The binder covers a surface of 5-carboxymethyl-2-hydroxymuconate Delta-isomerase, from Alphaproteobacteria, where helical stretches rich in small residues meet loops bearing acidic and basic side chains. The binder is an antibody Fv with a heavy chain (HC) and a light chain (LC). None of these designs has been made or assayed, and every structure and binding effect is a prediction.

Target sequence: MPHITLEYSANLAEAIDVQGAVDALHLAAAGSGLFDIGAIRTRAARREQYRVGDGDPANGFVQVIARFREGRDPAQVEALGEALFASLNTALARAYDTHPLAVTLELHEITQRTFRRNTVKDRNG

Starting design: VH: QVQLVQSGAEVKKPGASVKVSCKASGFNFLFSIMHWVRQAPGQRLEWMGWIATLFGKTIYDAKFQGRVTITRDTSASTAYMELSSLRSEDTAVYYCARQDFDNEGFSVWGQGTLVTVSS VL: DIVMTQSPDSLAVSLGERATINCKSSQSLDKKYDGDYYLAWYQQKPGQPPKLLIYWASTRASGVPDRFSGSGSGTDFTLTISSLQAEDVAVYYCKQSPNGDTFGGGTKVEIK

The predicted pose of the binder on its target:
């Protein structure tokens, strides 16, 4: 069930390996030990219309939102956040060199009022 | 089959250290949180701490802080618990357990390792 | 820190009769949005590791017989064995999470 979304300003498109960042966030979430990897969905969204700070076109933003079930151990949630944020910053190294960046990770604990059907990962071999 | 197999029983003197191993099979050890829980004869279960196996992050219960070290060898799919400055009160069965993904329960446990501390 | 207190310490019940085990937390436990609480019950037989019976206060783990049920709210929780079987002789522990992992003191269930 965890859903991870990386949103970024379009001016960063050449400065970020976006698929690489998605893959790194996905691995960090799996490595937290909180989630079955088959339940993790990680994606990116490019934002064509944006304004950051004073509106200088060089300013960029990256926001990651991880959404997952409530009721987890707070120390394990903090460890998840630390791992996601470290992986994110590693993936953004080149973008930090070329753009002023506003970077945020948010962890959203959601209620278990969800409806789901998941056929990913029920493959033999 | 998901399995945790622990090292054998140990007899130690007061002041020594013990290191118990917990070898995992049948699941992806790297993507796990592993717990250690002990039980003195006739006593309640006591939670000691956990490790997130890929990154090595650990948290210990305050009672054991400073004496317990939980580690892992990712290439061997093995978690370890080391308890130092042993006392007779540390005589217990030591268990490893894996945290469930869908709930906060522990459905997979090792068989337990008896550690006896005596003069 | 949350203290978990179980009662009674031991319980003798005739085969086929109902066994009731209580667990009390020192403070109200966290709950799911829909009212279930983050409390688990474990069964431990001599020489064996604990076995998860109930999670989220009332949800049976896979393979656990229907005679086991959990209930309760806030600080007061109950495990019920509706018709005691010989194989149910064990010590039963409650556990709270996610605020650490704190076990109760245990309740030994015996055949009367």
């Amino acid at each position: 069930m965890p859903h991870i979304t990386l949103e970024y300003s379009a001016n960063l498109a050449e400065a970020i390996d976006v698929q690489g960042a998605v893959d790194a966030l996905h691995l960090a979430a799996a490595g937290s030990g909180l989630f079955d990897i088959g339940a993790i969905r990680t994606r990116a969204a490019r934002r064509e219309q944006y304004r950051v700070g004073d509106g200088d076109p060089a300013n960029g933003f990256v926001q990651v939102i991880a959404r997952f079930r409530e009721g987890r151990d707070p120390a394990q949630v903090e460890a998840l956040g630390e791992a996601l944020f470290a992986s994110l910053n590693t993936a953004l190294a080149r973008a930090y060199d070329t753009h002023p960046l506003a970077v945020t990770l948010e962890l959203h604990e959601i209620t278990q009022r969800t409806f789901r059907r998941n056929t990913v990962k029920d493959r033999n071999g | 089959q998901v399995q945790l197999v622990q090292s054998g029983a140990e007899v130690k003197k007061p002041g020594a250290s013990v290191k118990v191993s917990c070898k995992a099979s049948g699941f992806n050890f790297l993507f796990s949180i592993m717990h250690w829980v002990r039980q003195a004869p006739g006593q309640r279960l006591e939670w000691m701490g956990w490790i997130a196996t890929l990154f090595g992050k650990t948290i210990y219960d305050a009672k054991f802080q400073g004496r317990v070290t939980i580690t892992r060898d990712t290439s061997a799919s093995t978690a370890y618990m080391e308890l130092s400055s042993l006392r007779s009160e540390d005589t217990a069965v030591y268990y490893c357990a894996r945290q469930d993904f869908d709930n906060e329960g522990f459905s997979v446990w090792g068989q337990g390792t008896l550690v006896t501390v005596s003069s | 820190d949350i203290v978990m207190t179980q009662s009674p310490d031991s319980l003798a019940v005739s085969l086929g009769e109902r066994a009731t085990i209580n667990c009390k937390s020192s403070q109200s436990l966290d709950k799911k949005y829909d009212g279930d609480y983050y409390l688990a019950w474990y069964q431990q037989k001599p020489g064996q590791p604990p076995k998860l019976l109930i999670y989220w206060a009332s949800t049976r783990a896979s393979g656990v017989p229907d005679r086991f049920s959990g209930s309760g709210s806030g600080t007061d929780f109950t495990l019920t064995i509706s018709s005691l079987q010989a194989e149910d002789v064990a010590v039963y522990y409650c556990k709270q999470s996610p605020n650490g992992d704190t076990f109760g003191g245990g309740t030994k269930v015996e055949i009367k």

Numbering runs sequentially along each chain, rather than by an antibody scheme, and residues without an HC or LC label belong to the target. In the starting design, the first lead, CDR-H1 and CDR-H2 lay hydrophobic side chains over the helical part, while CDR-H3 and the light chain meet the loops around Arg69 to Asp73.

The first candidate carries LC Y33K in CDR-L1 and is predicted to leave binding about the same. The tyrosine rests against Glu70 and Thr111, with a hydrogen bond from its backbone to Glu70. Lysine gives these up and sits near the like charge of Arg113. That this costs so little suggests the ring is dispensable. The starting design remains the current lead.

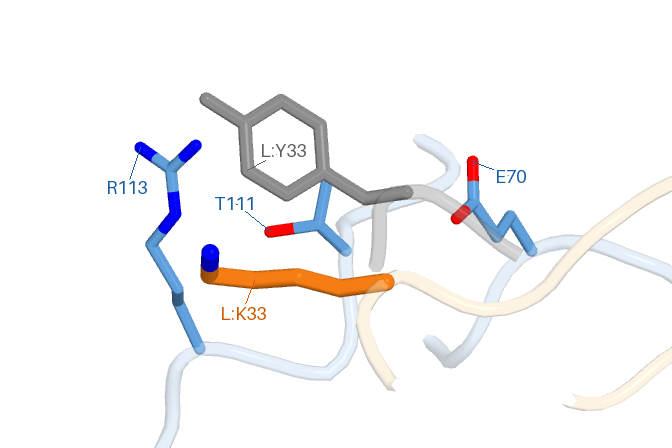
LC Y33K, with the old side chain in gray, the new one in orange, and target Glu70, Thr111 and Arg113 in blue. In every panel, a dashed line is a polar contact in that particular model; the text goes by what most predictions agree on, which may be fewer bonds.

HC A52I, in CDR-H2, is predicted to boost binding. Alanine only grazes Ser32, whereas isoleucine packs against it, probably filling space beside this small helical residue. HC Phe55 also reaches Ser32, and HC Trp50 gains a hydrogen bond to Asp73. Packing is lost between HC Phe31 and Leu27, HC Phe55 and Ala28, and LC Tyr33 and Thr111. This candidate becomes the current lead.

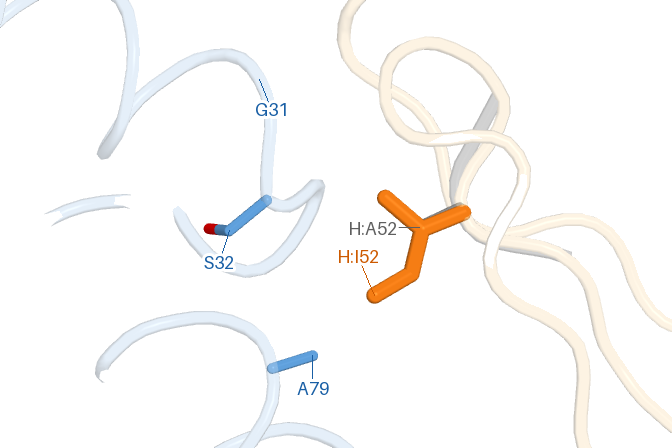
HC A52I with target Gly31, Ser32 and Ala79.

The CDR-L1 substitution LC K31R is predicted to be neutral. Lysine has no lasting contact with the target, while arginine hydrogen-bonds to the Glu70 backbone and lies against Gly71. LC Asp34 now touches Gln112 but also approaches Glu70, and repulsion between these acids may offset the gains. The substitution is not kept.

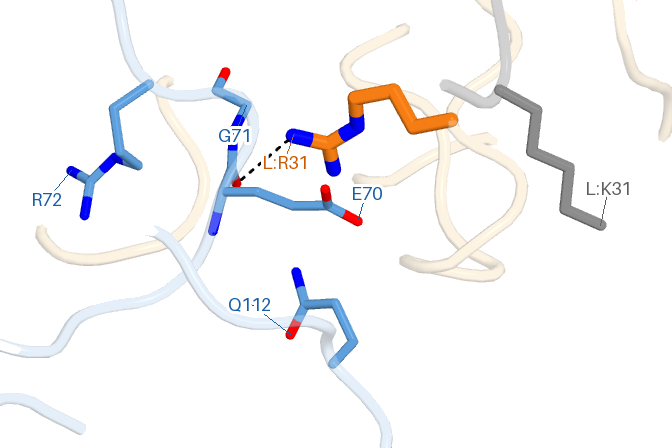
LC K31R with target Glu70, Gly71, Arg72 and Gln112.

At the neighboring position, LC K32D is predicted to diminish binding sharply. This lysine makes no consistent target contact either, yet the aspartate candidate cannot be placed on the target with confidence. The contacts do not explain the loss, and the current lead stands.

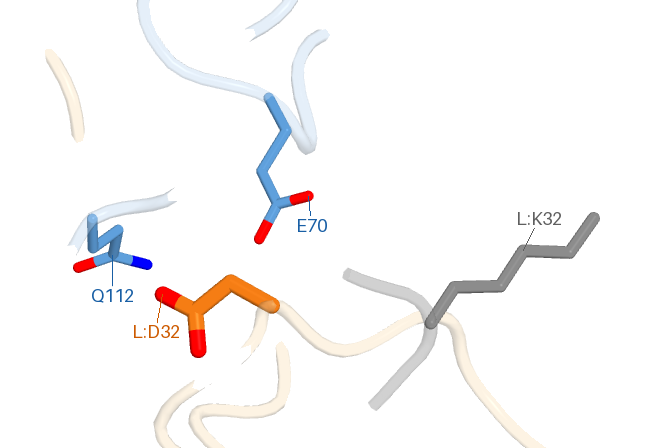
LC K32D laid onto the earlier design's pose, with target Glu70 and Gln112.

In CDR-H3, HC Q99F is predicted to be severely damaging. Glutamine hydrogen-bonds to Gln76, which a phenylalanine side chain cannot do. A bulky ring may also crowd this polar spot, though the candidate yields no reliable pose in which to check. The glutamine stays.

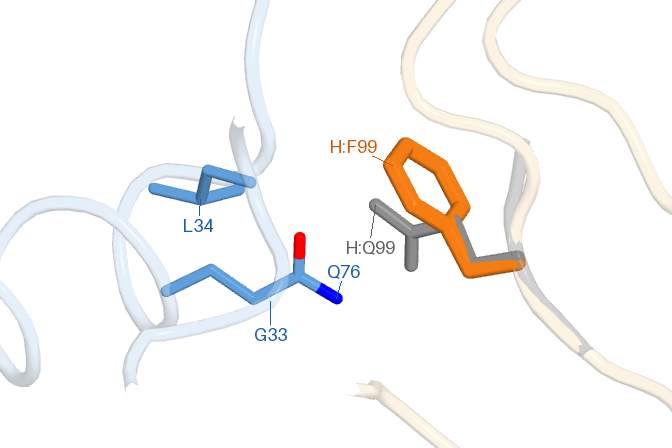
HC Q99F superimposed on the earlier design's pose, with target Gly33, Leu34 and Gln76.

LC D101Y, in CDR-L3, is predicted to be advantageous. The aspartate holds a negative charge close to Asp73, whereas tyrosine hydrogen-bonds to both Asp73 and Gln76. The benefit plausibly comes from exchanging a repulsion for a neutral polar partner. New packing also appears, with HC Trp50 on Asp73, HC Phe101 on Leu34 and LC Tyr33 back on Thr111. The substitution joins HC A52I in the current lead.

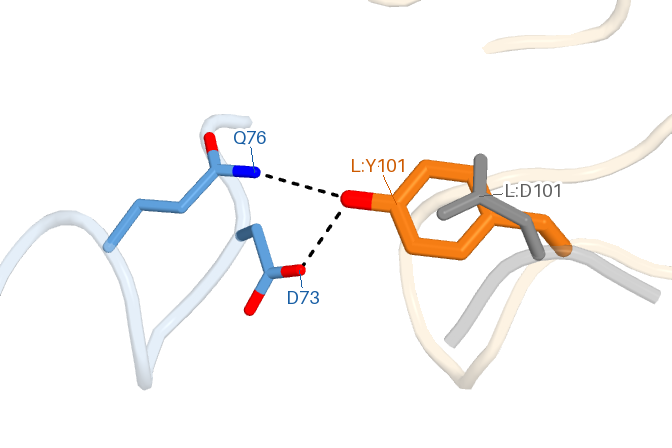
LC D101Y with target Asp73 and Gln76.

A candidate with HC I33M in CDR-H1 is predicted to diminish binding. Isoleucine sits against Gly33, Leu34 and Gln76, and methionine keeps Gly33 and Gln76 but loses Leu34. HC Trp50 also stops packing against Asp73, as does HC Phe55 against Ala79. The branched side chain may fit this patch better than a long, flexible one, and the current lead retains it.

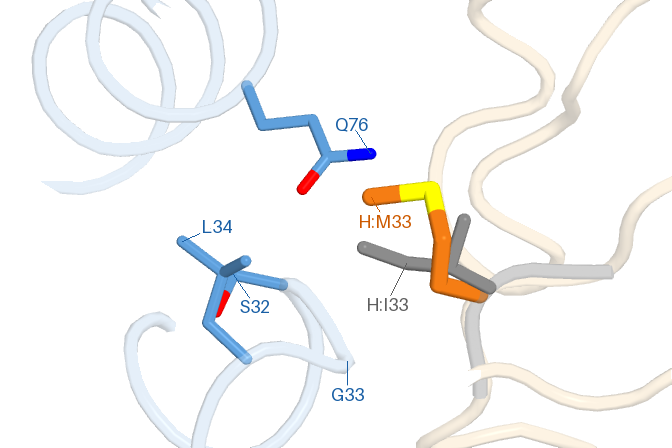
HC I33M with target Ser32, Gly33, Leu34 and Gln76.

Little change in binding is predicted for HC D102T in CDR-H3. Both residues hydrogen-bond to Arg69 through their own backbone, which may be why the acidic side chain can be spared. LC Tyr33 picks up a hydrogen bond to Arg113, without evident benefit. The current lead is unchanged.

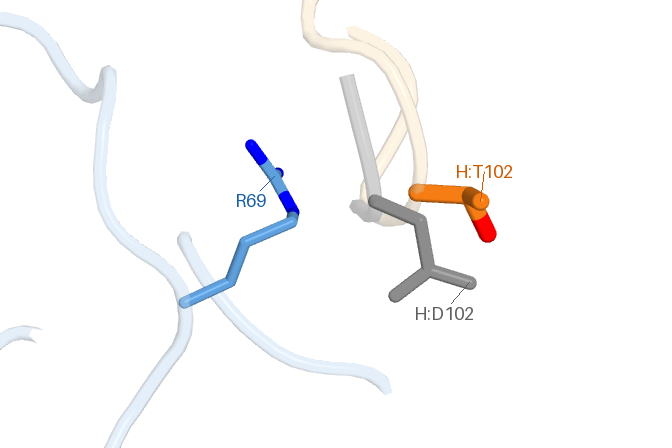
HC D102T with target Arg69.

HC F31Y, in CDR-H1, is predicted to be tolerated, with no real gain. Either ring lies over Ala30 and Gly31, and the added hydroxyl finds no partner on the target. Elsewhere, LC Pro98 comes against Gly71. Phenylalanine is retained.

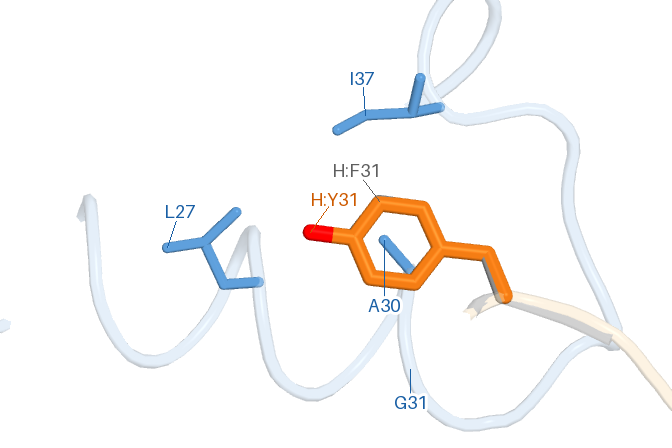
HC F31Y with target Leu27, Ala30, Gly31 and Ile37.

With LC Y38K in CDR-L1, predicted binding stays roughly level. In the current lead, the tyrosine hydrogen-bonds to Arg69 and the Glu70 backbone and rests on Gly71. Lysine still rests on Gly71 and bonds to that residue's backbone instead. HC Lys57 gains a hydrogen bond to the Ala75 backbone, while LC Trp56 leaves Gln112. These exchanges seem to balance, and the candidate is set aside.

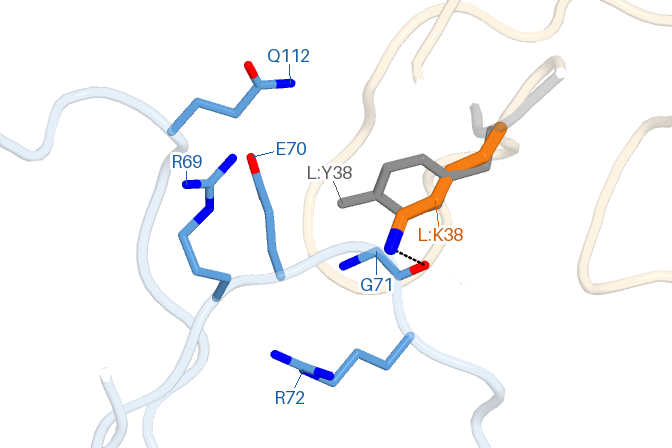
LC Y38K with target Arg69, Glu70, Gly71, Arg72 and Gln112.

The CDR-H2 substitution HC W50Y is predicted to diminish binding greatly. Tryptophan hydrogen-bonds to Asp73 and spreads across Asp73, Ala75 and Gln76, but tyrosine holds no stable contact with the target. HC Ile33 also loses Leu34, HC Phe101 its backbone hydrogen bond to Arg72, and LC Trp56 its contact with Gln112. The larger indole appears to anchor the surrounding interface, and it stays in the current lead.

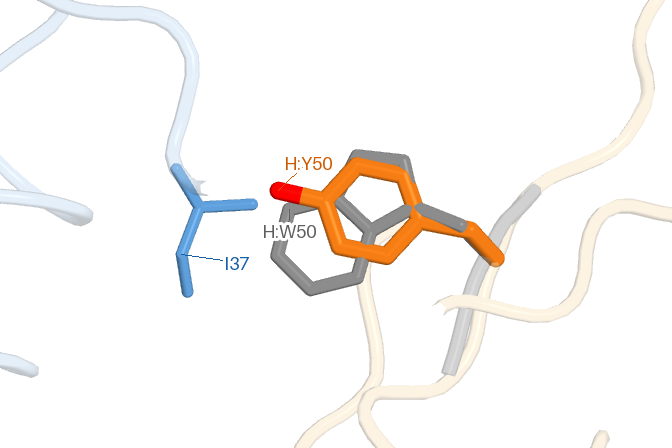
HC W50Y with the old binder laid onto the new pose, and target Ile37.

In the same loop, HC K57Y is predicted to be highly damaging. Lysine only brushes Ala75, Glu78, Ala79 and Glu82, yet with tyrosine no dependable binding pose emerges. A flexible, positive side chain may suit this acidic stretch of helix in a way that a neutral ring does not. The lysine is kept.

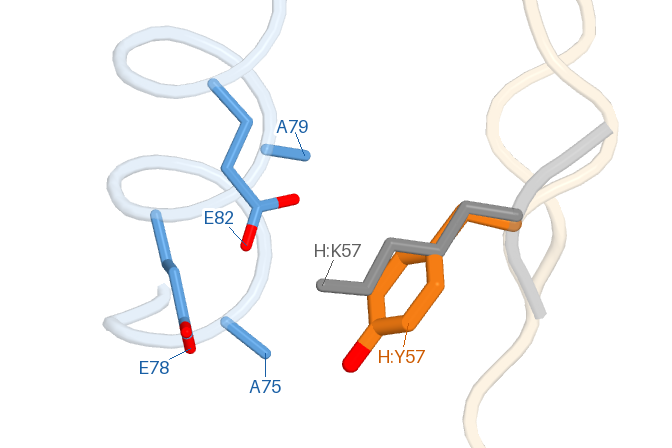
HC K57Y placed on the earlier design's pose, with target Ala75, Glu78, Ala79 and Glu82.

HC S32T, in CDR-H1, is predicted to make little difference. Serine and threonine both merely skim Gly33, so the extra methyl group seems to have nothing to engage. The current lead stands.

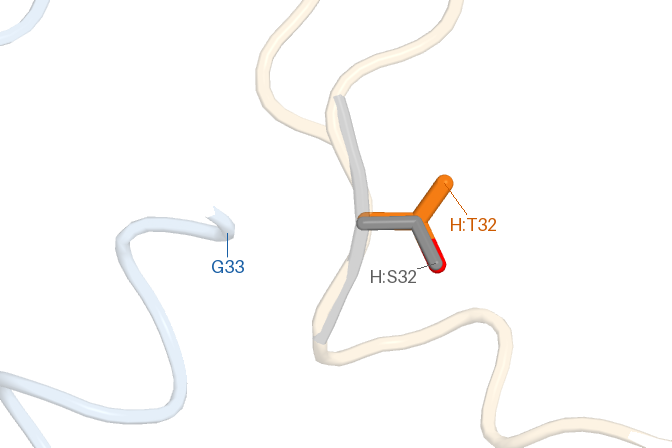
HC S32T with target Gly33.

Back in CDR-L1, LC K32R is predicted to diminish binding steeply. The lysine now has marginal contact with Glu70, and the arginine candidate has no trustworthy placement on the target. Since keeping the positive charge fares badly, as does reversing it, charge alone cannot explain this position's sensitivity. Lysine again stays.

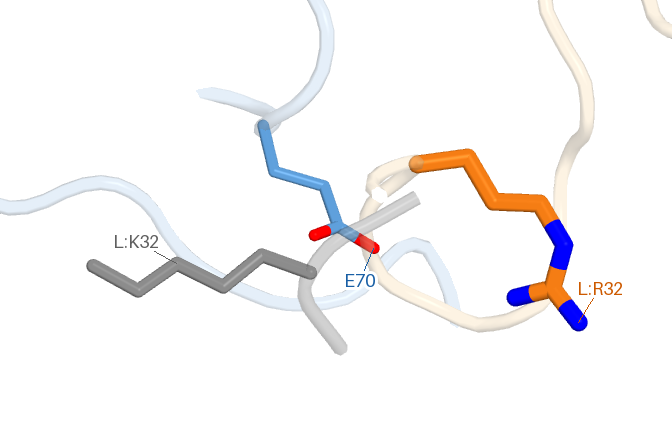
LC K32R overlaid on the earlier design's pose, with target Glu70.

For HC L30V in CDR-H1, the prediction is essentially unchanged binding. Leucine and valine each make only glancing contact with Gly31. Across the interface, LC Lys31 gains a hydrogen bond to Gln112 and the backbone of LC Lys32 bonds to Glu70, to no clear effect. The substitution is not carried forward.

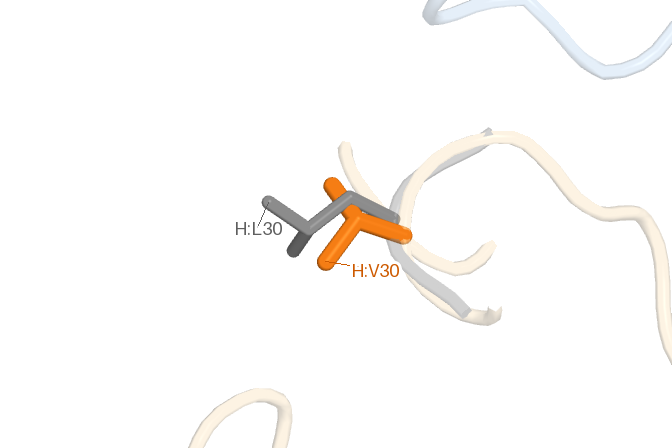
HC L30V, with no target residue near enough to be drawn.

LC Y33S, in CDR-L1, is predicted to boost binding. Serine preserves the backbone hydrogen bond to Glu70 and the packing against Thr111, and adds hydrogen bonds to Glu70 and the Gln112 backbone. HC Phe101 loses contact with Leu34, and LC Trp56 with Gln112. Given the neutral result for lysine here, the gain probably comes from a short, well-placed hydroxyl more than from removing the ring. This candidate becomes the current lead.

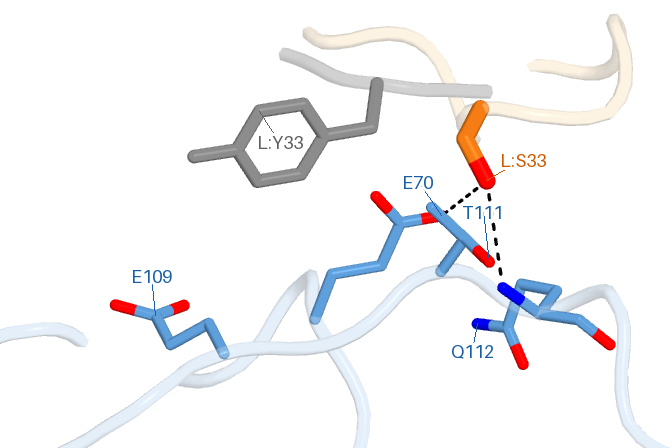
LC Y33S with target Glu70, Glu109, Thr111 and Gln112.

The best design overall combines HC A52I, LC D101Y and LC Y33S. It is predicted to bind far better than the starting design, and its interface is modelled with confidence.

Final design: VH: QVQLVQSGAEVKKPGASVKVSCKASGFNFLFSIMHWVRQAPGQRLEWMGWIITLFGKTIYDAKFQGRVTITRDTSASTAYMELSSLRSEDTAVYYCARQDFDNEGFSVWGQGTLVTVSS VL: DIVMTQSPDSLAVSLGERATINCKSSQSLDKKSDGDYYLAWYQQKPGQPPKLLIYWASTRASGVPDRFSGSGSGTDFTLTISSLQAEDVAVYYCKQSPNGYTFGGGTKVEIK

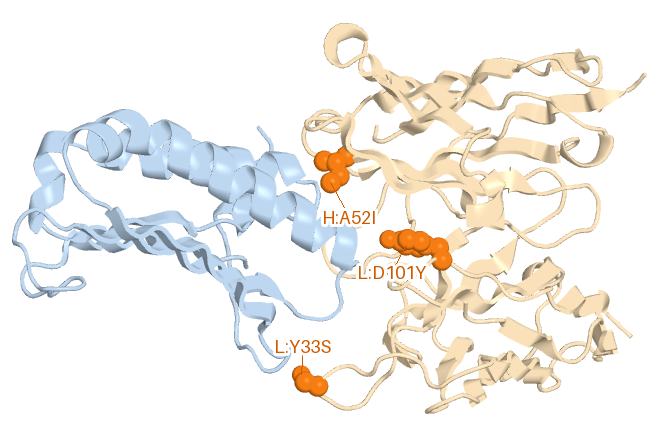
The whole final complex, with the target in pale blue, the binder in pale orange and the side chains that differ from the start as orange spheres.

Over the target's helices and the adjoining loop, the predictions favor closely fitting hydrophobic side chains: branched ones at HC Ile33 and HC Ile52, and the indole of HC Trp50 across Asp73, Ala75 and Gln76. HC Phe55 and HC Phe101 add aromatic packing, though neither is varied here, and HC position 31 accepts phenylalanine or tyrosine.

At the polar sites, they favor neutral hydrogen-bonding partners: HC Gln99 for Gln76, LC Tyr101 for Asp73 and Gln76, and the small LC Ser33 for Glu70 and the Gln112 backbone. Complementary charges complete the final model, with HC Lys57 forming a salt bridge to Glu82, and HC Glu104 pairing with Arg69 and Arg72.

The predictions argue against an acid facing Asp73, phenylalanine at HC position 99, tyrosine at HC positions 50 and 57, and methionine at HC position 33. They also favor leaving LC Lys32 in place, although its modest contacts, with Gln112 in the final model, do not reveal why it matters so much.